Interviewer: The target is the N-acetyltransferase domain of mycothiol acetyltransferase from Mycolicibacterium smegmatis: VRIATYAGPGDDAEILRVNNAAFSWHPEQGGWTEHEIDERRNEGWFDPEGLFQAFDEQTGSLLGFHWTKIHDASLGEVYVVGVDPQAQGRGLGYTLTLIGLHHLAEKLAGPEPTVLLYVEADNSAAVNTYRKLGFEVFSVDAAYAAN

The starting minibinder is: GRKYPMTFNVSDDYYLIIVHEEADEDDEDGFDEFRFFIQRKSTGEVELIDTIYVSKKSFPKLSIKFTLDLADLVLNNYGEKHGLEFVLAYSLFN

This is the structural model for those sequences.
Amino acid sequence: VRIATYAGPGDDAEILRVNNAAFSWHPEQGGWTEHEIDERRNEGWFDPEGLFQAFDEQTGSLLGFHWTKIHDASLGEVYVVGVDPQAQGRGLGYTLTLIGLHHLAEKLAGPEPTVLLYVEADNSAAVNTYRKLGFEVFSVDAAYAAN
Amino acid sequence: GRKYPMTFNVSDDYYLIIVHEEADEDDEDGFDEFRFFIQRKSTGEVELIDTIYVSKKSFPKLSIKFTLDLADLVLNNYGEKHGLEFVLAYSLFN
């Protein structure tokens, strides 16, 4: 496995492929086009050093990614974690999540730094994983936070 | 402080050994190489179980926590493949 951060628009096709495969069940997240990536890449919060990627060493294909978001000096977010379904069961999602959390912990210099994420409440595997990382329920919309 | 190679007690029967080889200074797009070995305590036998490459450009400063995240991935995959359970003791680094 090769670990790197976002290198530019040349990475977008693989990010899109993995996102739409990983979220094929989700009507909005799984329906992304180049437009959705373009919009987010041009947002003020976008930081290519906060978009982590894991590549298959042999094929060069993207196996998974973790897109982090910093809202302000005290608030970060696990924004999107996508793992290619054919690469699932290897712990890549968990590892990419940890890598992004360390990045957020280093970057959040404000008081009481907090990291949020959103996950569907019926996704018990993801909920259990995030609780092991120290996340707790923050709102009724199944938003989760850790500090 | 800590330096490579690093050795961790990961079960009753095994150590994990981590070797880090930095990218060549001449290779601007180079990758740091992390080699992960398992060592059986009873025999002292050592086996390379995985190699992970990390972009030097993307990660100019590597933390111990980052390295332990990679170790956890390697141990999880090796444990599943061989029916073994490991506990990486990095939570004791505080």
């Amino acid at each position: 496995v090769r670990i790197a951060t976002y290198a530019g628009p040349g990475d977008d096709a693989e990010i899109l492929r993995v996102n739409n495969a990983a979220f094929s069940w989700h009507p909005e997240q799984g329906g992304w086009t180049e437009h959705e990536i373009d919009e987010r890449r041009n947002e003020g919060w976008f930081d290519p050093e906060g978009l982590f990627q894991a590549f298959d060493e042999q094929t060069g294909s993207l196996l998974g990614f973790h897109w982090t978001k910093i809202h302000d000096a005290s608030l970060g977010e696990v924004y999107v974690v996508g793992v290619d379904p054919q690469a699932q069961g290897r712990g890549l999602g968990y590892t990419l999540t940890l890598i992004g959390l360390h990045h957020l912990a280093e970057k959040l210099a404000g008081p009481e730094p907090t990291v949020l994420l959103y996950v569907e409440a019926d996704n018990s595997a993801a909920v259990n994983t995030y609780r092991k990382l120290g996340f707790e329920v923050f709102s009724v919309d199944a938003a989760y936070a850790a500090n | 402080g800590r330096k490579y190679p690093m050795t961790f007690n990961v079960s009753d029967d095994y150590y994990l050994i981590i070797v880090h080889e930095e990218a060549d200074e001449d290779d601007e797009d180079g990758f740091d190489e992390f080699r992960f070995f398992i060592q059986r305590k009873s025999t002292g036998e050592v086996e390379l179980i995985d190699t992970i490459y990390v972009s030097k450009k993307s990660f100019p400063k590597l933390s111990i926590k980052f390295t332990l995240d990679l170790a956890d991935l390697v141990l999880n995959n090796y444990g599943e493949k061989h029916g073994l359970e490991f506990v990486l003791a990095y939570s004791l680094f505080n």

Designer: All structures and binding effects here are computed, not measured, and may be mistaken.

Interviewer: The first candidate has leucine in place of the binder's Phe59. What happens?

Designer: The modelled interaction gets much weaker. From a binder loop, Phe59 rests against the target's Ile3, Ala4, Thr5, Phe52 and Ile99. With leucine, no reliable binding arrangement emerges, suggesting that a smaller hydrophobic side chain cannot replace the broad ring.

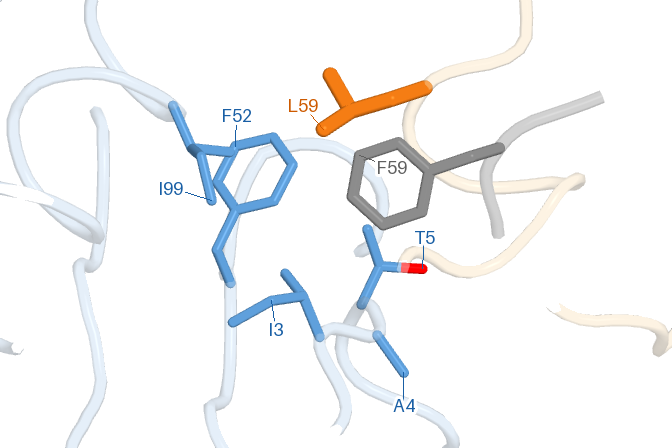
Leucine (orange) in place of the binder's Phe59 (gray), with target residues Ile3, Ala4, Thr5, Phe52 and Ile99 in blue. Throughout, dashed lines are the polar contacts of just the one model drawn; the text counts only contacts that most of the models share.

Interviewer: What about phenylalanine in place of Tyr53, with valine in place of Phe66?

Designer: The calculation strongly disfavors the pair. Tyr53 pairs its strand backbone with the target's Val1 and Ile3 and hydrogen-bonds to Glu57, while the binder's helical Phe66 touches target Ile99. The candidate cannot be placed with confidence; the lost hydroxyl, the lost ring or both could be responsible.

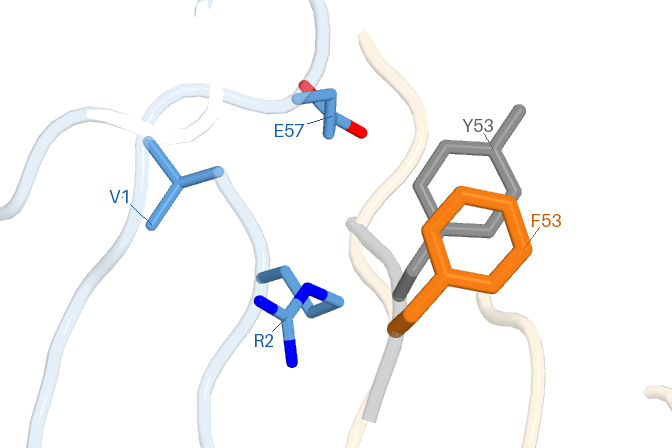
Phenylalanine in place of Tyr53, with target residues Val1, Arg2 and Glu57.

Interviewer: And valine in place of Asp69, on the binder's helix?

Designer: Predicted binding is about the same, so the parent sequence stays. Valine keeps the contact with target Leu98 but loses the hydrogen bond to target His102. The binder's Ser63 bonds to that histidine instead, which may compensate.

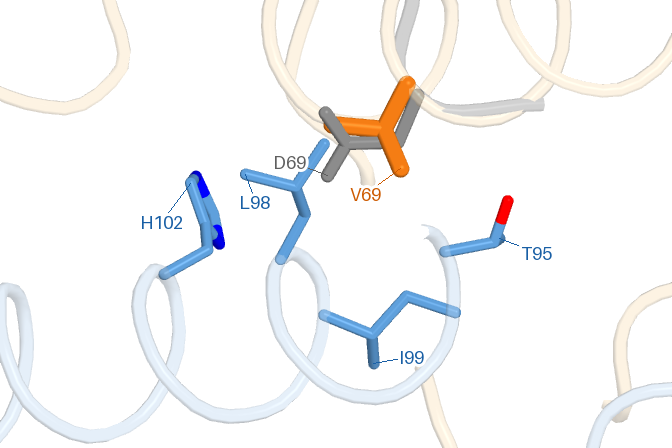
Valine in place of Asp69, with target residues Thr95, Leu98, Ile99 and His102.

Interviewer: How does aspartate in place of Phe31 fare?

Designer: It is a better predicted binder and becomes the parent sequence. This strand position lies against the target's Arg2. Aspartate preserves that contact and adds a salt bridge, so complementary charge probably explains the gain. Elsewhere, binder Phe66 reaches target Ile3, while binder Phe59 leaves target Ile99.

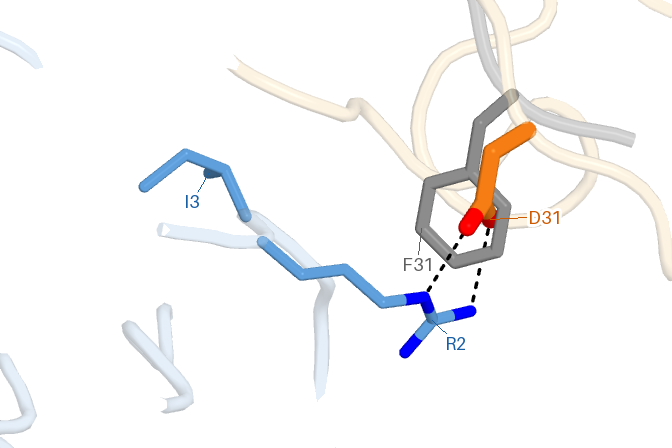
Aspartate in place of Phe31, with target residues Arg2 and Ile3.

Interviewer: What does glutamate in place of Asp69 do?

Designer: The modelled interface deteriorates. The longer acid still touches target Leu98 and hydrogen-bonds to His102, now also lying against that histidine. Binder Phe59 regains target Ile99, and binder Phe66 loses target Ile3. These small exchanges don't clearly explain the decline.

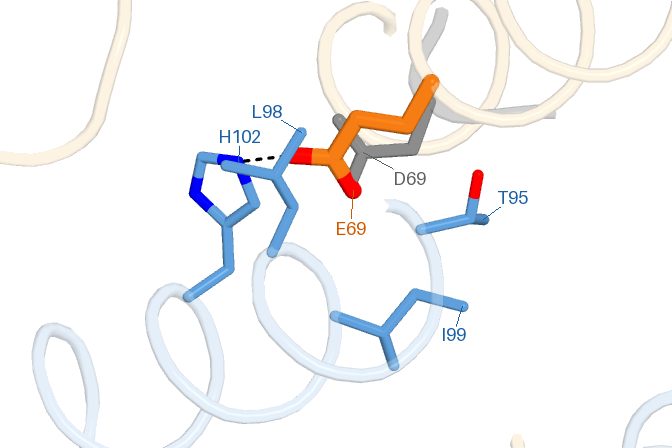
Glutamate in place of Asp69, with target residues Thr95, Leu98, Ile99 and His102.

Interviewer: Next, asparagine in place of Thr51 and tryptophan in place of Ile52?

Designer: That candidate underperforms badly in silico. Both original strand residues only graze the target, as does the asparagine. Tryptophan presses against the target's Val1, Ile3 and Leu92, but the binder shifts and its Leu73 loses target Leu92. The bulky ring may disturb the fit, though neither substitution is tested alone.

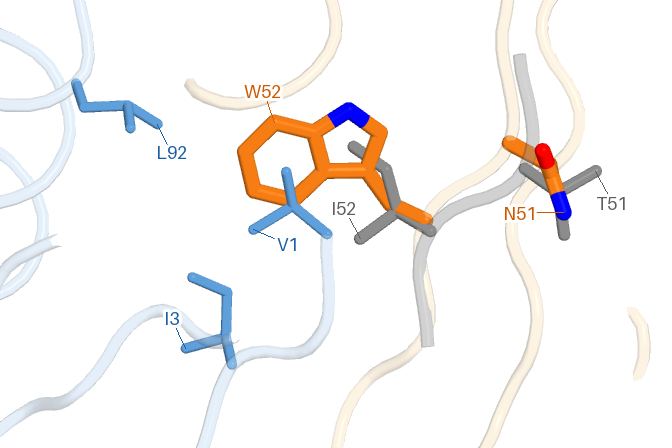
Tryptophan in place of Ile52 and asparagine in place of Thr51, with target residues Val1, Ile3 and Leu92.

Interviewer: What about histidine in place of Tyr53, plus tyrosine in place of Leu73?

Designer: The calculation finds little difference, and neither is kept. Histidine maintains the strand pairing and adds hydrogen bonding to target Glu57. On the helix, tyrosine retains the target's Gly91, Leu92 and Thr95, reaches Val1 and hydrogen-bonds to Arg90. Extra contacts need not mean stronger predicted binding.

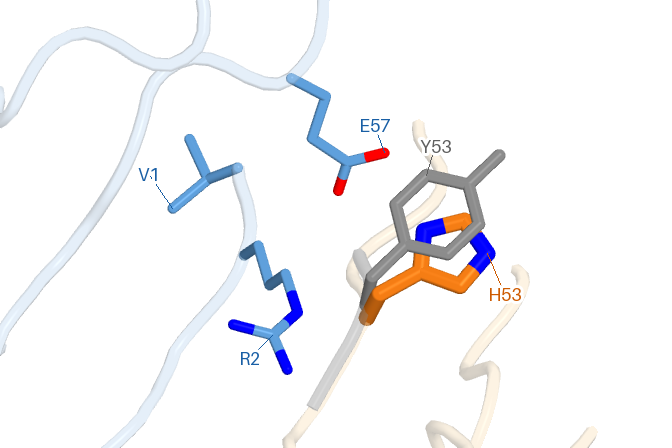
Histidine in place of Tyr53, with target residues Val1, Arg2 and Glu57.

Interviewer: And alanine in place of Ser58?

Designer: It is a far poorer predicted binder. This loop serine sits against the target's Ala4 and Thr5, hydrogen-bonding to the threonine's backbone and side chain. Alanine lacks the hydroxyl and yields no dependable complex, which suggests those bonds help anchor the loop.

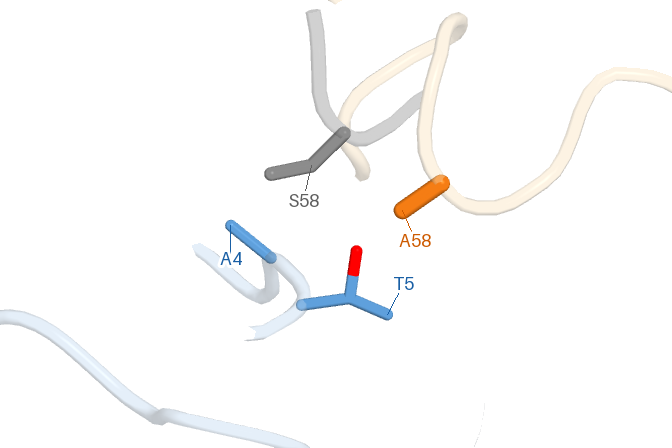
Alanine in place of Ser58, with target residues Ala4 and Thr5.

Interviewer: What happens with threonine in place of Asp31?

Designer: The modelled interaction gets much weaker. Aspartate forms a salt bridge with target Arg2, whereas neutral threonine hardly reaches it. The original phenylalanine at least lay against that arginine, so threonine seems to sacrifice both charge and contact.

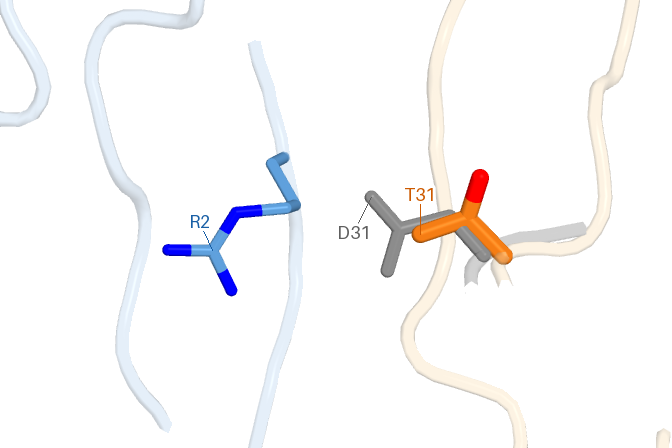
Threonine in place of Asp31, with target residue Arg2.

Interviewer: How about tyrosine in place of Ser58?

Designer: It is heavily disfavored by the calculation, and the binder's placement becomes uncertain. Tyrosine has a hydroxyl, but at the far end of a large ring, where it probably cannot reproduce serine's close hydrogen bonds to target Thr5.

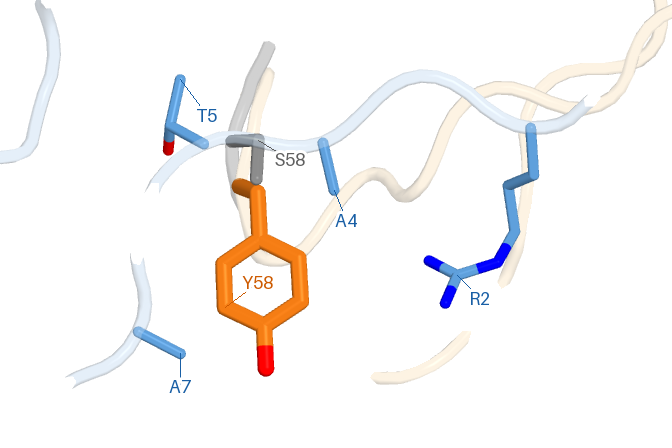
Tyrosine in place of Ser58, with target residues Arg2, Ala4, Thr5 and Ala7.

Interviewer: And phenylalanine in place of Lys65?

Designer: It performs about equally in silico, so lysine stays. Either side chain leans from the helix onto target His102, suggesting that the positive charge is dispensable. Binder Phe59 recovers target Ile99 as binder Phe66 loses target Ile3.

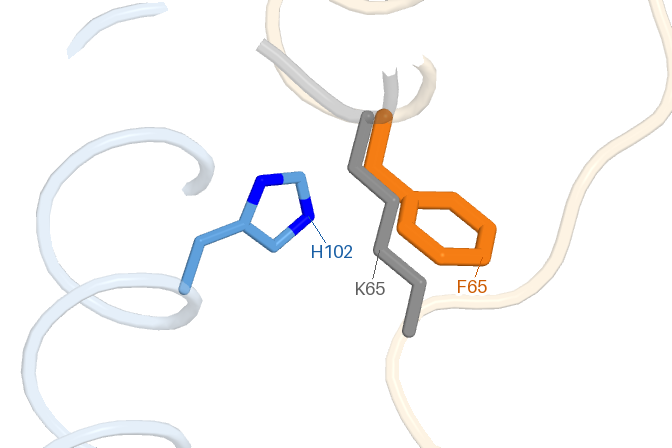
Phenylalanine in place of Lys65, with target residue His102.

Interviewer: What comes of glycine in place of Leu73, with glutamate in place of Val87?

Designer: The modelled interface improves, and both enter the parent sequence. Leucine lay against the target's Gly91, Leu92 and Thr95; glycine only brushes Tyr94, Thr95 and Leu98. Its helix neighbors gain contacts: Asp69 settles against target His102, Leu70 meets target Ile99, and Asp72 hydrogen-bonds to target Tyr94. Meanwhile, binder Phe66 loses target Ile3, and binder Asn77 loses its bond to the backbone of target Arg90.

Glycine usually destabilizes a helix, but removing bulk may let this one seat differently. Loop position 87 has no lasting target contact with either residue, yet the credit cannot be divided between the substitutions.

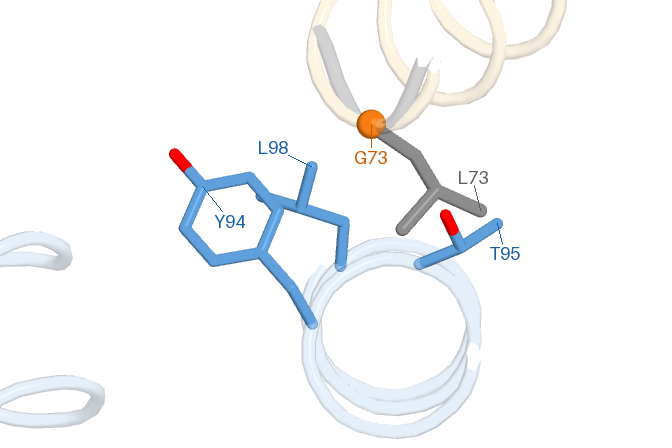
Glycine in place of Leu73, with the old binder laid onto the new pose beside target residues Tyr94, Thr95 and Leu98.

Interviewer: Next, glutamate in place of Phe59 and tyrosine in place of Asp72?

Designer: Together they make a much poorer predicted binder. Glutamate abandons the largely hydrophobic patch that Phe59 covered, and binder Ser58 loses a hydrogen bond to target Thr5. Tyrosine still touches the target's Tyr94 and Leu98 but lacks aspartate's bond to Tyr94, while binder Tyr90 gains target Leu98. The earlier leucine result makes losing Phe59 a likely cause, though either substitution could contribute.

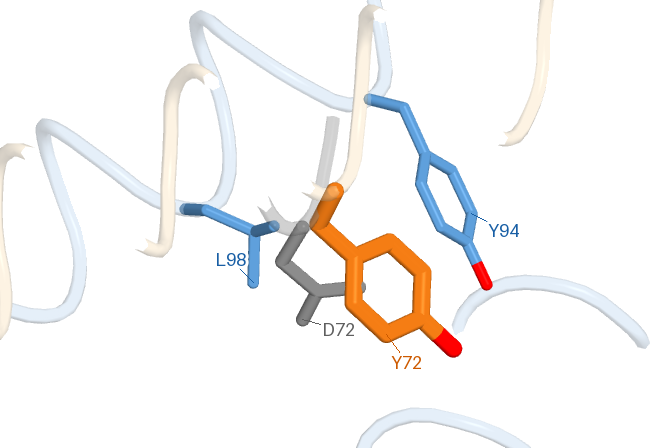
Tyrosine in place of Asp72, with target residues Tyr94 and Leu98.

Interviewer: What does aspartate in place of Glu80 do?

Designer: The modelled interaction is essentially unchanged, and glutamate stays. Both acids form a salt bridge from the helix to target Lys132, so the shorter reach appears sufficient.

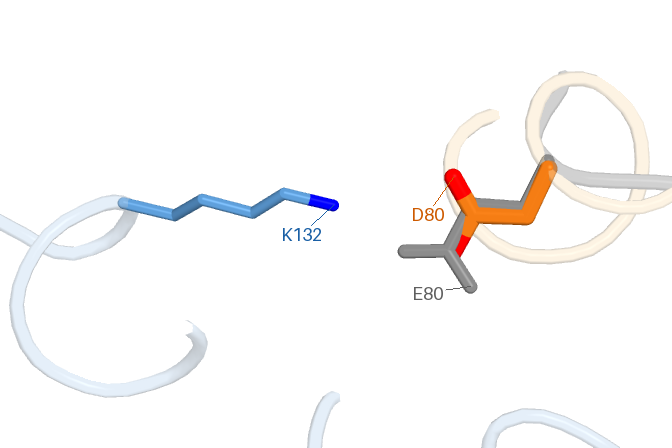
Aspartate in place of Glu80, with target residue Lys132.

Interviewer: And glycine in place of Ser58, with proline in place of Phe59?

Designer: The modelled interface deteriorates sharply. Glycine bonds to target Thr5 through its backbone, but proline only skims that residue and gives up the ring's other contacts. Binder Pro60 reaches target Phe52, while binder Asp31 loses its salt bridge to target Arg2. The altered loop seems a poor replacement for the hydroxyl and ring together.

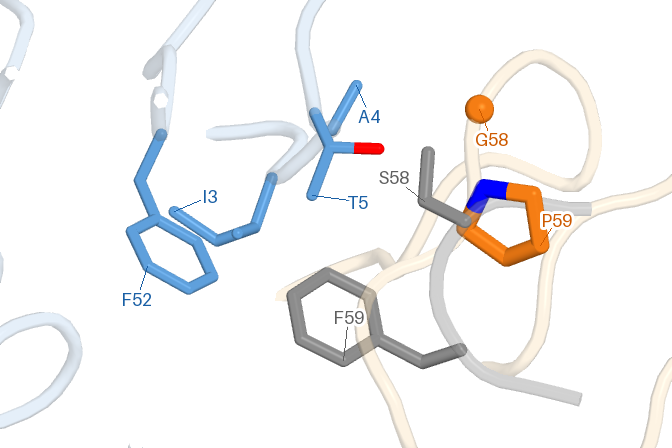
Glycine in place of Ser58 and proline in place of Phe59, with target residues Ile3, Ala4, Thr5 and Phe52.

Interviewer: What about valine in place of Asp69 in the current parent sequence?

Designer: The modelled interaction gets much stronger, and this becomes the parent sequence. Valine gives up the hydrogen bond to target His102 but nestles among Leu98, Ile99 and His102, a largely nonpolar surface suited to its branched side chain. Binder Phe66 also gains contact with that histidine.

Earlier, this substitution made little difference, and valine lay against only target Leu98. The parent sequence has since acquired Asp31, Gly73 and Glu87. A reseated helix may now bring valine close enough to fill the site.

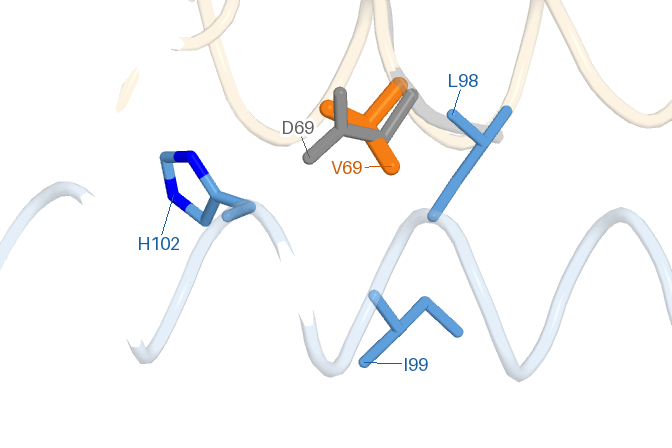
Valine in place of Asp69, with target residues Leu98, Ile99 and His102.

Interviewer: How does glutamine in place of Asn76 fare?

Designer: The calculation has no clear preference, so asparagine stays. The longer amide keeps this helix position against target Tyr94 but loses the hydrogen bond to target Lys132, suggesting that bond contributes little.

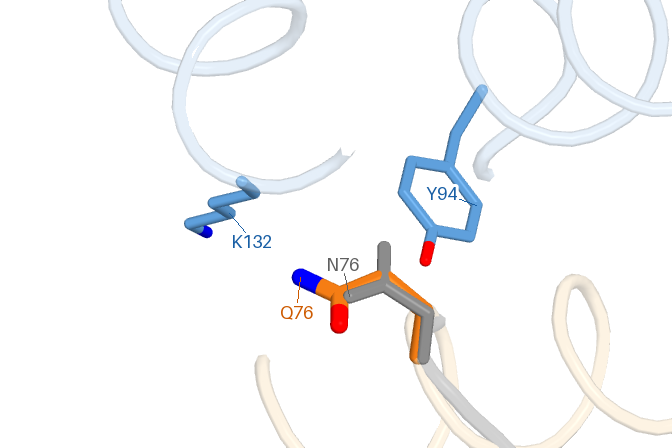
Glutamine in place of Asn76, with target residues Tyr94 and Lys132.

Interviewer: And aspartate in place of Glu80, now alongside Val69?

Designer: Predicted binding again holds level, and the parent sequence is retained. The salt bridge to target Lys132 persists with either length of acid.

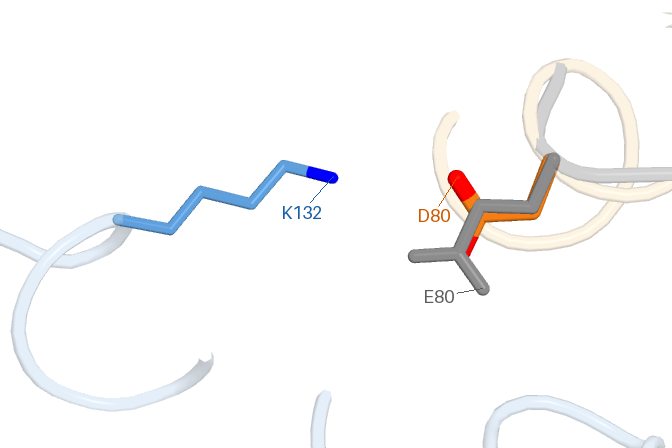
Aspartate in place of Glu80, with target residue Lys132.

Interviewer: Which design comes out best overall?

Designer: The one with aspartate in place of Phe31, valine in place of Asp69, glycine in place of Leu73 and glutamate in place of Val87. It far outperforms the starting design in silico, and its interface is predicted with confidence.

Its sequence is: GRKYPMTFNVSDDYYLIIVHEEADEDDEDGDDEFRFFIQRKSTGEVELIDTIYVSKKSFPKLSIKFTLVLADGVLNNYGEKHGLEFELAYSLFN

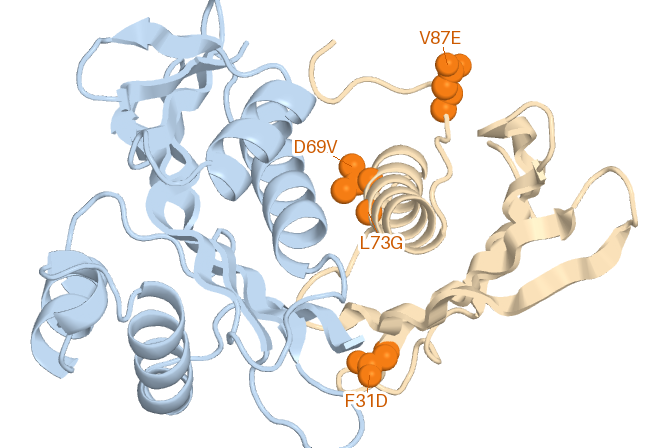
The whole final complex, with the target pale blue, the binder pale orange and side chains that differ from the start as orange spheres.

Interviewer: So what does this target want from a binder?

Designer: The predictions favor a strand paired with the target's first residues through the backbones of binder Tyr53 and Ser55. Around it, they favor an acid at binder position 31 facing target Arg2, a small hydroxyl side chain at 58 for target Thr5, and an aromatic ring at 59 over the target's Ile3 and Phe52.

On the binder's helix, they favor nonpolar Phe66, Val69 and Leu70 against the patch formed by the target's Leu98, Ile99 and His102. Valine's advantage appears only in the later background, which includes glycine at 73. Polar contacts border that patch, with binder Asp72 bonding to target Tyr94 and either acid at 80 pairing with target Lys132. The binder's Leu92 and Phe93 extend the interface toward the target's Leu101 and Val115, though their importance is untested.

Binder positions 65 and 76 tolerate the alternatives tried. The predictions disfavor replacing Ser58 or Phe59, removing the charge at 31, lengthening the acid at 69, and the paired substitutions that put tryptophan at 52 or valine at 66.